# Designing a nanobody against the phosphatase SixA

The starting design is a 124-residue nanobody modelled against the phosphohistidine phosphatase SixA from Alcanivoracaceae. All structures and binding changes here are computed predictions, not experimental observations.

Target sequence: MRLYIVRHGEAESRASNDADRALTGRGRTGVAEIWQSLQRDGVQVARLVHSPYVRARQTAEVIGKYYPGVGLEACDLITPDDPVMPVIDWLADQPTLEGCVLVSHMPLVAALTGALAEGVSARIPFSVGTVACLDMEVAAVGGGRLIWTRSPG

Starting nanobody: QVQLVESGGGLVQAGGSLRLSCAASERIFRKYDMGWFRQAPGKEREFVAAIYRSGDYTDYADSVKGRFTISRDNNKNTISLQMNSLKPEDTAVYYCAAIPPDRDVDREDYYDHWGQGTQVTVSS

Predicted complex (target, then binder):
């Protein structure tokens, strides 16, 4: 099962409320370039799940332009401060992980990828807009393998 | 206004241990991720360790992994750096710093607030 863990695109450095920080124009362009290429390479998306934070939702909206039949789903479990294990438990309750995209934040994207991927001992870099592809056998710690990462630029 | 204050620096023999503390204002401690940087004489300041305000995630420079432990105490609004198996190469001024959430913690230029520093000297 192919699971995609995504850090939101480049966002404004400041806002009156951090949850309201929006993507920059460069952030939107970087996400669009990656996902146009991934779609062209045959990546299939069945679900677009995103944190309720504006920058994550906007990232999912950009991705959704390349998969117009796929609706967006907000998930309160994948904000920057959320712990890994409740996310893994939530993934275990899903009927499938195939083509599931999770749009989230540091540090959660790195912690979740490291927990799910067997044999990952080094920290995986998650710059803004990075996509990590995991091949999952089971939604559990060490239940998958990191296949590739792609970052803007 | 001073918002971050380091303490616990000193002189220690190689192989020894030292614990640094950083007191933060309540506003900074609640709203920011926290980290430690160090600067040896004649060298650029380098990342040492960070702890996220969730408390579930930490990050370390390769040179200190397995020897240093960062922790936080929410009751005292402090972070600490336990430094074990100290080497002469660890001699530096150590700075506590605060970074807004969801940014790269090893990027010095993303940190908004800095302490004054505390000297750590490791003798051979």
């Amino acid at each position: 099962m192919r699971l995609y863990i995504v850090r939101h695109g480049e966002a404004e450095s400041r806002a009156s409320n951090d949850a309201d920080r929006a993507l920059t124009g460069r952030g939107r362009t970087g996400v669009a370039e990656i996902w146009q290429s991934l779609q062209r390479d045959g990546v299939q998306v069945a679900r677009l799940v995103h944190s309720p934070y504006v920058r994550a939702r906007q990232t999912a909206e950009v991705i959704g332009k390349y998969y117009p039949g796929v609706g967006l789903e907000a998930c309160d479990l994948i904000t920057p401060d959320d712990p890994v294990m409740p996310v893994i438990d939530w993934l275990a309750d899903q009927p499938t992980l195939e083509g599931c995209v999770l749009v989230s934040h540091m540090p959660l994207v790195a912690a979740l990828t490291g927990a799910l991927a067997e044999g990952v001992s080094a920290r995986i870099p998650f710059s803004v807009g990075t996509v990590a592809c995991l091949d999952m056998e089971v939604a559990a710690v060490g239940g998958g393998r990191l296949i590739w990462t792609r970052s803007p630029g | 206004q001073v918002q971050l204050v380091e303490s616990g620096g000193g002189l220690v023999q190689a192989g020894g241990s030292l614990r640094l503390s950083c007191a933060a204002s309540e506003r900074i401690f609640r709203k920011y991720d926290m980290g430690w940087f160090r600067q040896a004489p004649g060298k650029e300041r380098e990342f040492v360790a960070a702890i996220y305000r969730s408390g579930d995630y930490t990050d370390y420079a390769d040179s200190v992994k397995g020897r240093f432990t960062i922790s936080r105490d929410n009751n005292k609004n402090t972070i600490s750096l336990q430094m074990n198996s100290l080497k002469p190469e660890d001699t530096a001024v150590y700075y506590c710093a605060a970074i807004p959430p969801d940014r790269d913690v090893d990027r010095e230029d993303y940190y908004d607030h800095w302490g004054q520093g505390t000297q750590v000297t490791v003798s051979s």

Residues are numbered sequentially along each chain, without an antibody numbering scheme. The nanobody sits on SixA through two loops. In CDR2, Tyr52 rests against target Pro107, Tyr57 against target Ala110 and Arg123, and Arg53 forms a salt bridge with target Asp81. In CDR3, Asp102 lies among the target's Arg7, His8, Arg55 and His105, while Arg103 hydrogen-bonds to the backbone of target Ser13. The binder's Asp104 and Asp112 pair with target Arg7 and Arg14, respectively.

Each variant is compared with the parent sequence, meaning the best design so far. All swaps are in the binder.

## Variant 1

Problem: Suppose we introduce Tyr52→Phe and Arg53→Val. What happens to binding?

Solution: Predicted binding decreases sharply. In the parent, Tyr52 leans on target Pro107 and Arg53 pairs with target Asp81, but the variant cannot be placed reliably. It lacks both a hydroxyl and a positive charge, and either loss could matter.

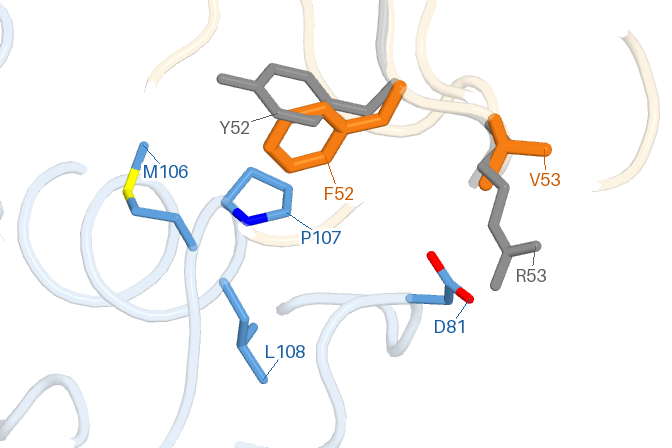
Tyr52→Phe and Arg53→Val are overlaid on the parent's pose near target Asp81 and Pro107, with old side chains gray, new ones orange and target residues blue. Throughout, dashed lines are the polar contacts of just the one model drawn; the text goes by what most predictions agree on, which may be fewer bonds.

## Variant 2

Problem: Which direction does affinity move with Tyr57→Lys?

Solution: Steeply downward, in the prediction. Tyr57 lies against target Ala110 and Arg123, whereas lysine yields no dependable pose. A positive charge probably suits neither the nonpolar alanine nor the arginine.

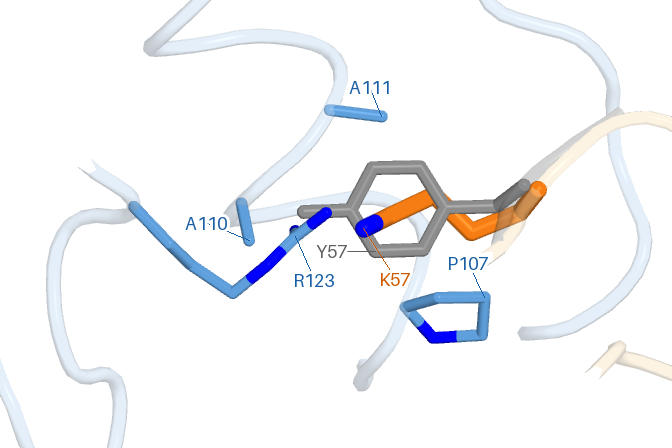
Tyr57→Lys is overlaid on the parent's pose near target Ala110 and Arg123.

## Variant 3

Problem: True or false: the Tyr110→Met variant binds less tightly than the parent sequence.

Solution: False; it is predicted to bind more tightly. Neither side chain at this CDR3 position touches the target consistently, so direct contacts do not explain the gain. Met110 joins the parent sequence.

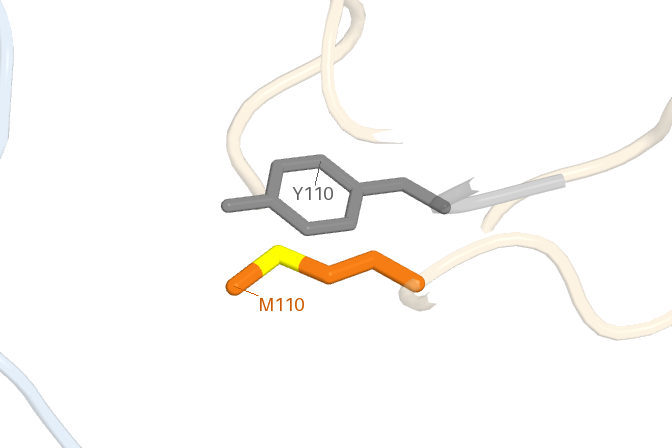
Tyr110→Met is shown with no target residue close enough to draw.

## Variant 4

Problem: With Met110 in place, is Tyr57→Lys expected to enhance or reduce affinity?

Solution: It is expected to reduce it greatly. In this parent, Tyr57 covers target Met106, Pro107 and Ala110, and lysine again leaves the pose uncertain. That nonpolar patch offers little to compensate for burying a charge.

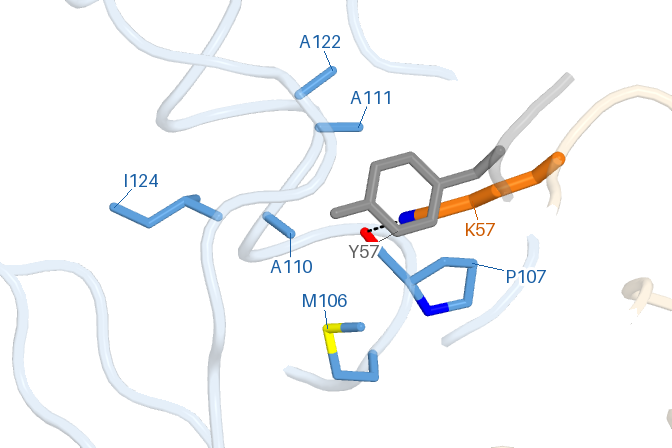
Tyr57→Lys is shown near target Met106, Pro107 and Ala110.

## Variant 5

Problem: What does Asp102→Tyr do to affinity?

Solution: It lowers predicted affinity drastically. Asp102 makes salt bridges with target Arg7 and Arg55, and hydrogen bonds with target His8, His105 and the Met106 backbone. With tyrosine, no convincing complex emerges. This basic pocket appears suited to a compact anion, and a bulky, neutral ring cannot supply the charge pairs.

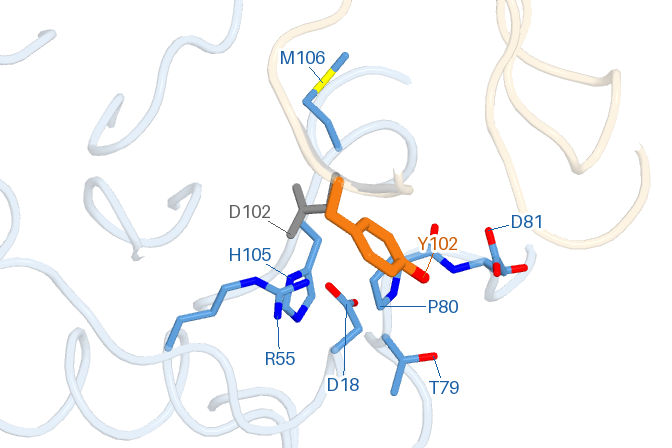
Asp102→Tyr is overlaid on the parent's pose near target Arg55, His105 and Met106.

## Variant 6

Problem: Suppose we introduce Arg103→Met. What happens to binding?

Solution: Predicted binding decreases. In this parent, Arg103 pairs with target Asp18 and hydrogen-bonds to the Ser13 backbone, while lying against the like-charged target Arg21. Methionine nestles against Ser13 and Arg21, and its backbone bonds to target Arg7, but arginine's polar links are gone. The new contacts, including a few nearby, apparently fall short of replacing them.

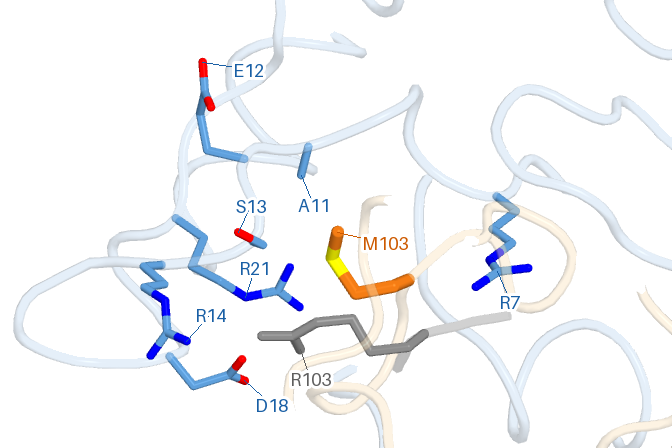
Arg103→Met is shown near target Ser13, Asp18 and Arg21.

## Variant 7

Problem: Which direction does affinity move with Tyr52→His and Asp102→Ser?

Solution: Far downward, by prediction. The parent has Tyr52 on target Met106 and Pro107 and Asp102 in the basic pocket, while the variant finds no trustworthy placement. Serine is small but uncharged, which fits the idea that the pocket needs an anion. The more polar histidine may share the blame.

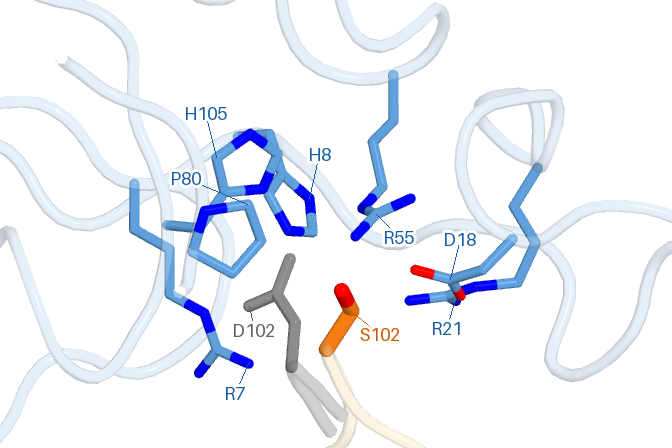
Asp102→Ser is overlaid on the parent's pose near target Arg7, His8, Arg55 and His105.

## Variant 8

Problem: True or false: the Tyr52→Ile variant binds less tightly than the parent sequence.

Solution: True, it is predicted to bind less tightly. Tyrosine spans target Met106 and Pro107, but isoleucine reaches only Pro107, and the binder's Tyr57 loses touch with target Ala110. A broad ring may cover this surface better than a shorter, branched chain.

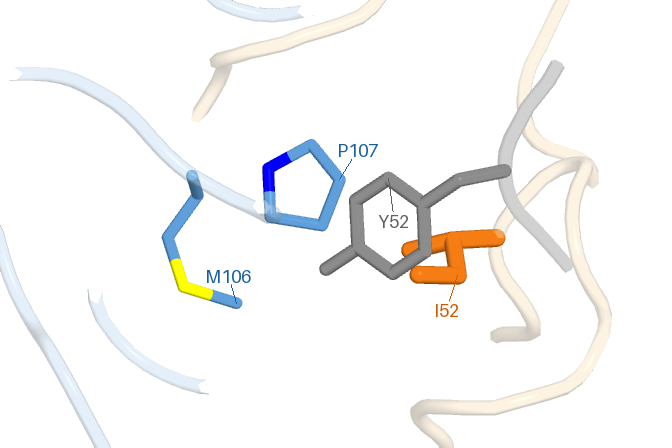
Tyr52→Ile is shown beside target Met106 and Pro107.

## Variant 9

Problem: Are Lys31→Arg and Arg103→Gly together expected to enhance or reduce affinity?

Solution: They are expected to do neither. Position 31, in CDR1, makes no lasting target contact with either residue. Gly103 gives up arginine's links to target Ser13 and Asp18, but bonds through its backbone to target Arg7 and no longer puts a charge beside target Arg21. The binder's Arg107 also gains a hydrogen bond to the target Ala11 backbone. Gains and losses may cancel, and the parent sequence stays.

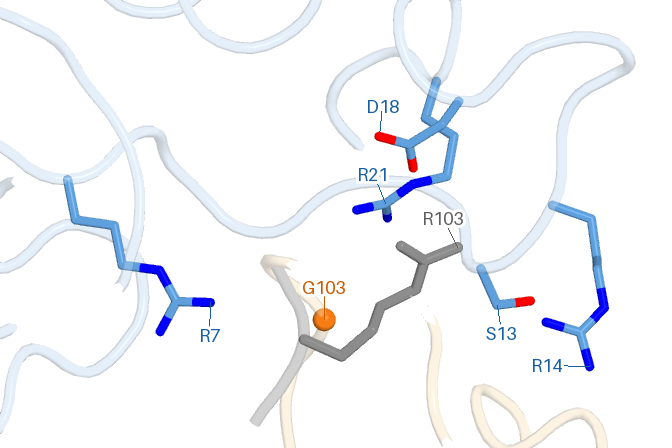
Arg103→Gly is shown near target Arg7, Ser13, Asp18 and Arg21.

## Variant 10

Problem: What does Tyr57→Ile do to affinity?

Solution: Nothing meaningful; predicted affinity holds steady. Isoleucine keeps the contact with target Ala110 and trades target Met106 and Pro107 for Ala122, while the binder's Asp104 loses its salt bridge to target Arg7. Position 57 seems not to require a ring, though the swap is not kept.

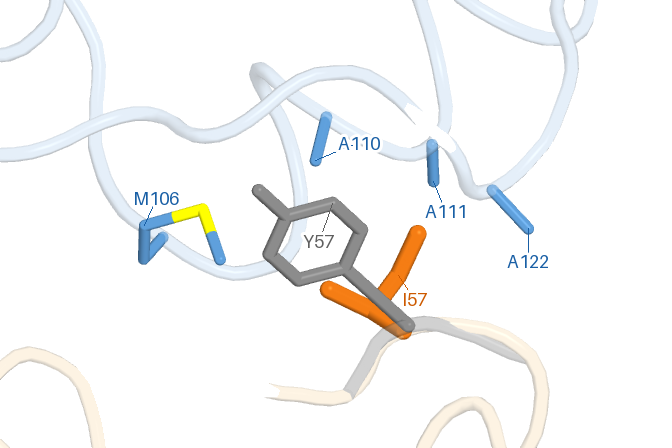
Tyr57→Ile is shown near target Ala110 and Ala122, with the parent overlaid on the variant's pose.

## Variant 11

Problem: Suppose we introduce Tyr57→Val. What happens to binding?

Solution: Predicted binding increases. Where tyrosine covers target Met106, Pro107 and Ala110, valine settles against Pro107 and Ala111. A compact nonpolar side chain may fit this helical surface more snugly. Val57 is carried forward.

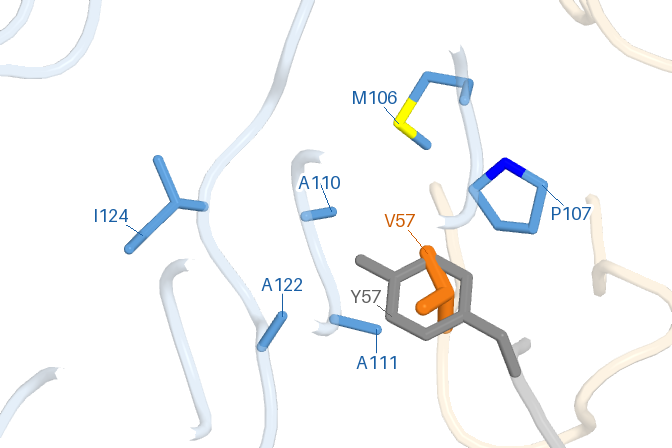
Tyr57→Val is shown near target Pro107, Ala110 and Ala111.

## Variant 12

Problem: Which direction does affinity move with Val57→Ile and Asp104→Glu?

Solution: Nowhere; the prediction stays about level. Ile57 touches target Ala110 and Ala111 instead of Pro107 and Ala111. Glu104 loses aspartate's salt bridge to target Arg7 and lies against target Val128, near the like-charged Glu10. That bridge may be dispensable, although one swap could mask the other. Neither is kept.

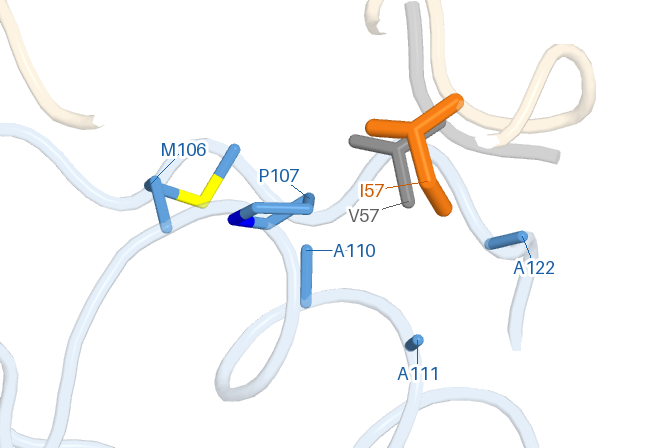
Val57→Ile is shown near target Pro107, Ala110 and Ala111.

## Variant 13

Problem: True or false: the Asp56→Asn variant binds less tightly than the parent sequence.

Solution: False; tighter binding is predicted. Neither residue holds a steady target contact, but the binder's nearby Ser54 now touches and hydrogen-bonds to target Asp81. Removing a negative charge may help CDR2 approach that acidic residue. Asn56 enters the parent sequence.

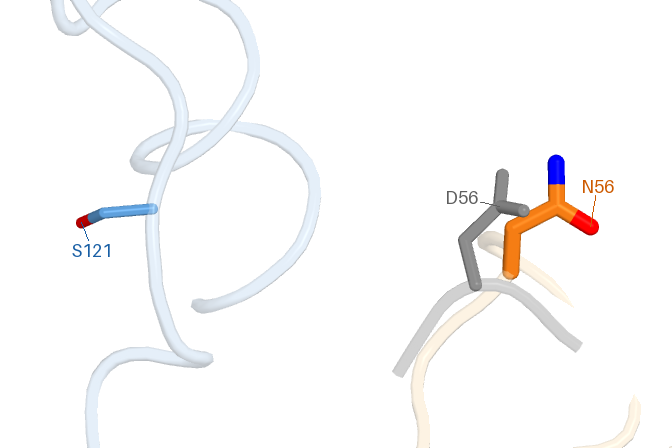
Asp56→Asn is shown with target Ser121.

## Variant 14

Problem: Are Phe29→Val and Arg103→Gly together expected to enhance or reduce affinity?

Solution: They are expected to reduce it substantially. Gly103 again trades arginine's contacts for a backbone bond to target Arg7, and position 29 stays off the interface. Despite some new contacts elsewhere, the binder's Ser54 lets go of target Asp81, and Val57 of target Ala111. Since glycine is tolerated in variant 9, losing Phe29 may unsettle the loops, but the parent also differs and the cause is not isolated.

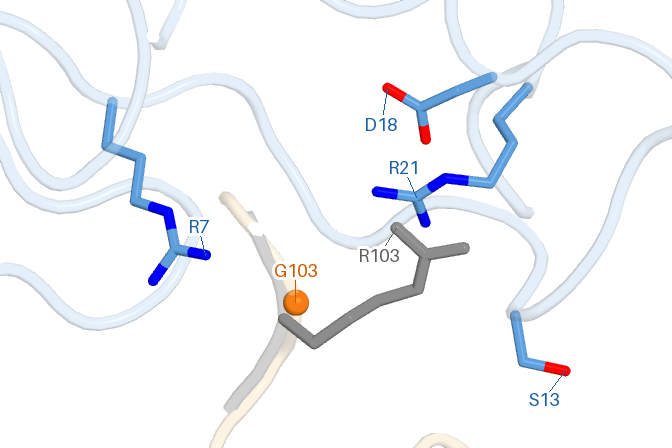
Arg103→Gly is shown near target Arg7, Ser13, Asp18 and Arg21.

## Variant 15

Problem: What do Gly55→Leu and Asp104→Pro do to affinity?

Solution: They raise predicted affinity. Gly55 only grazes target Ala111, whereas leucine fills in against target Pro107, Leu108 and Ala111. Pro104 gives up the salt bridge to target Arg7 and merely brushes that residue. Added nonpolar packing and a stiffer CDR3 are both plausible causes, and neither is tested alone. Both swaps are carried forward.

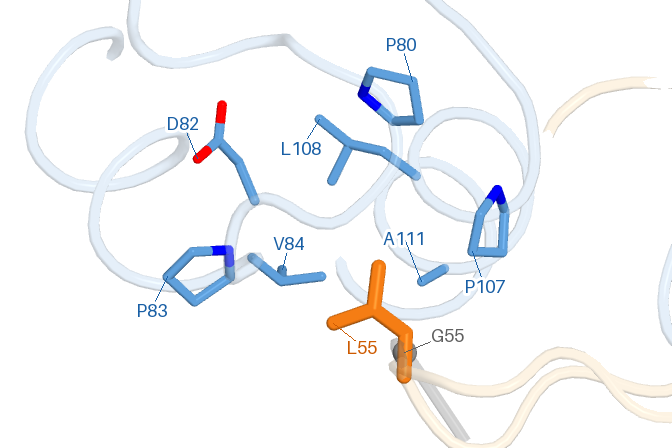
Gly55→Leu is shown near target Pro107, Leu108 and Ala111.

## Variant 16

Problem: Suppose we introduce Arg53→His. What happens to binding?

Solution: Predicted binding decreases. The salt bridge to target Asp81 becomes a hydrogen bond, and the binder's Ser54 no longer presses against Asp81. A salt bridge that this parent makes between its Asp59 and target Arg123 also disappears. Shorter and mostly neutral, histidine probably anchors CDR2 less firmly.

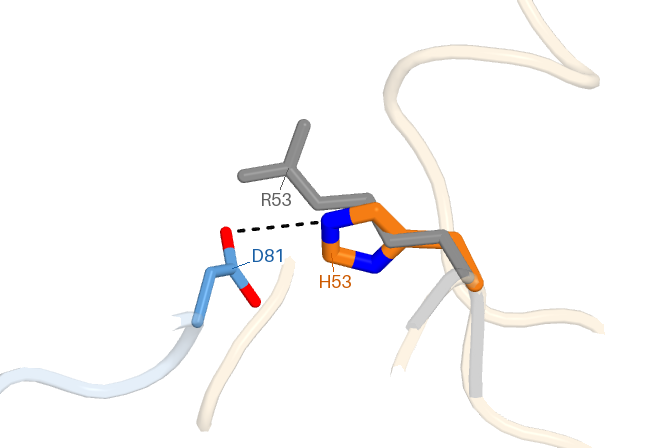
Arg53→His is shown beside target Asp81.

## Variant 17

Problem: Which direction does affinity move with Tyr52→Phe and Arg103→Lys?

Solution: Strongly downward, in the prediction. Phe52 retains tyrosine's contacts with target Met106 and Pro107. Lys103 keeps the bond to the target Ser13 backbone, but loses the salt bridge to target Asp18 and sits near the like-charged target Arg14. The binder's Asp59 also parts from target Arg123. Both swaps look conservative, and the large drop cannot be assigned to either.

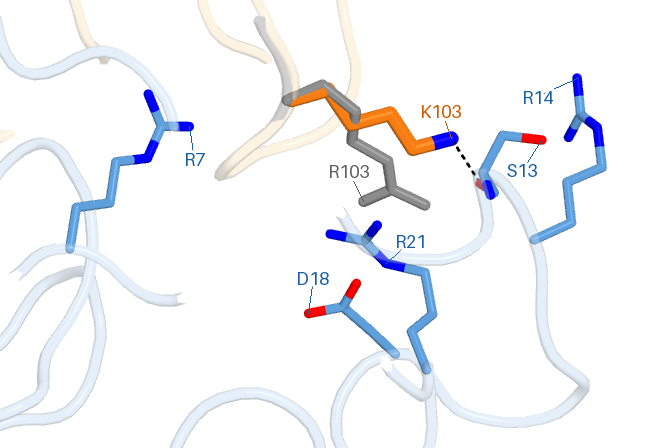
Arg103→Lys is shown near target Ser13, Arg14, Asp18 and Arg21.

## The final design

The best design is variant 15, which carries Gly55→Leu, Asp56→Asn, Tyr57→Val, Asp104→Pro and Tyr110→Met. It is predicted to bind far better than the starting design, with a confidently modelled interface.

Final nanobody: QVQLVESGGGLVQAGGSLRLSCAASERIFRKYDMGWFRQAPGKEREFVAAIYRSLNVTDYADSVKGRFTISRDNNKNTISLQMNSLKPEDTAVYYCAAIPPDRPVDREDMYDHWGQGTQVTVSS

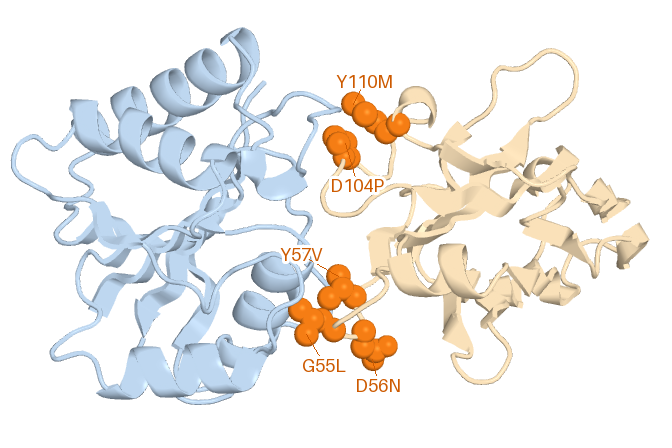
The final complex is shown with the target pale blue, the binder pale orange and the changed side chains as orange spheres.

## What SixA wants from a binder

In CDR3, the predictions favor aspartate at binder position 102, lodged among target Arg7, His8, Arg55 and His105. Arginine at 103, reaching target Ser13 and Asp18, is the safest choice, although glycine is tolerated in one pairing. Position 104 need not be acidic. The binder's Asp112 pairs with target Arg14 but is never varied.

In CDR2, they favor nonpolar cover for the target surface from Met106 to Ala111: tyrosine at binder position 52, valine at 57 and leucine at 55, the last tested only alongside Pro104. Polar links flank this patch, with the binder's Arg53 and Ser54 holding target Asp81, and its Asp59 and Thr58 backbone holding target Arg123. Neutral Asn56 and Met110 are also favored, apparently for indirect reasons.

The predictions argue against lysine at binder position 57, removing the charge at 53 or 102, and replacing the tyrosine at 52. Methionine at 103 is also disfavored, and lysine at 103 and valine at 29 deserve caution, though each appears only alongside another swap.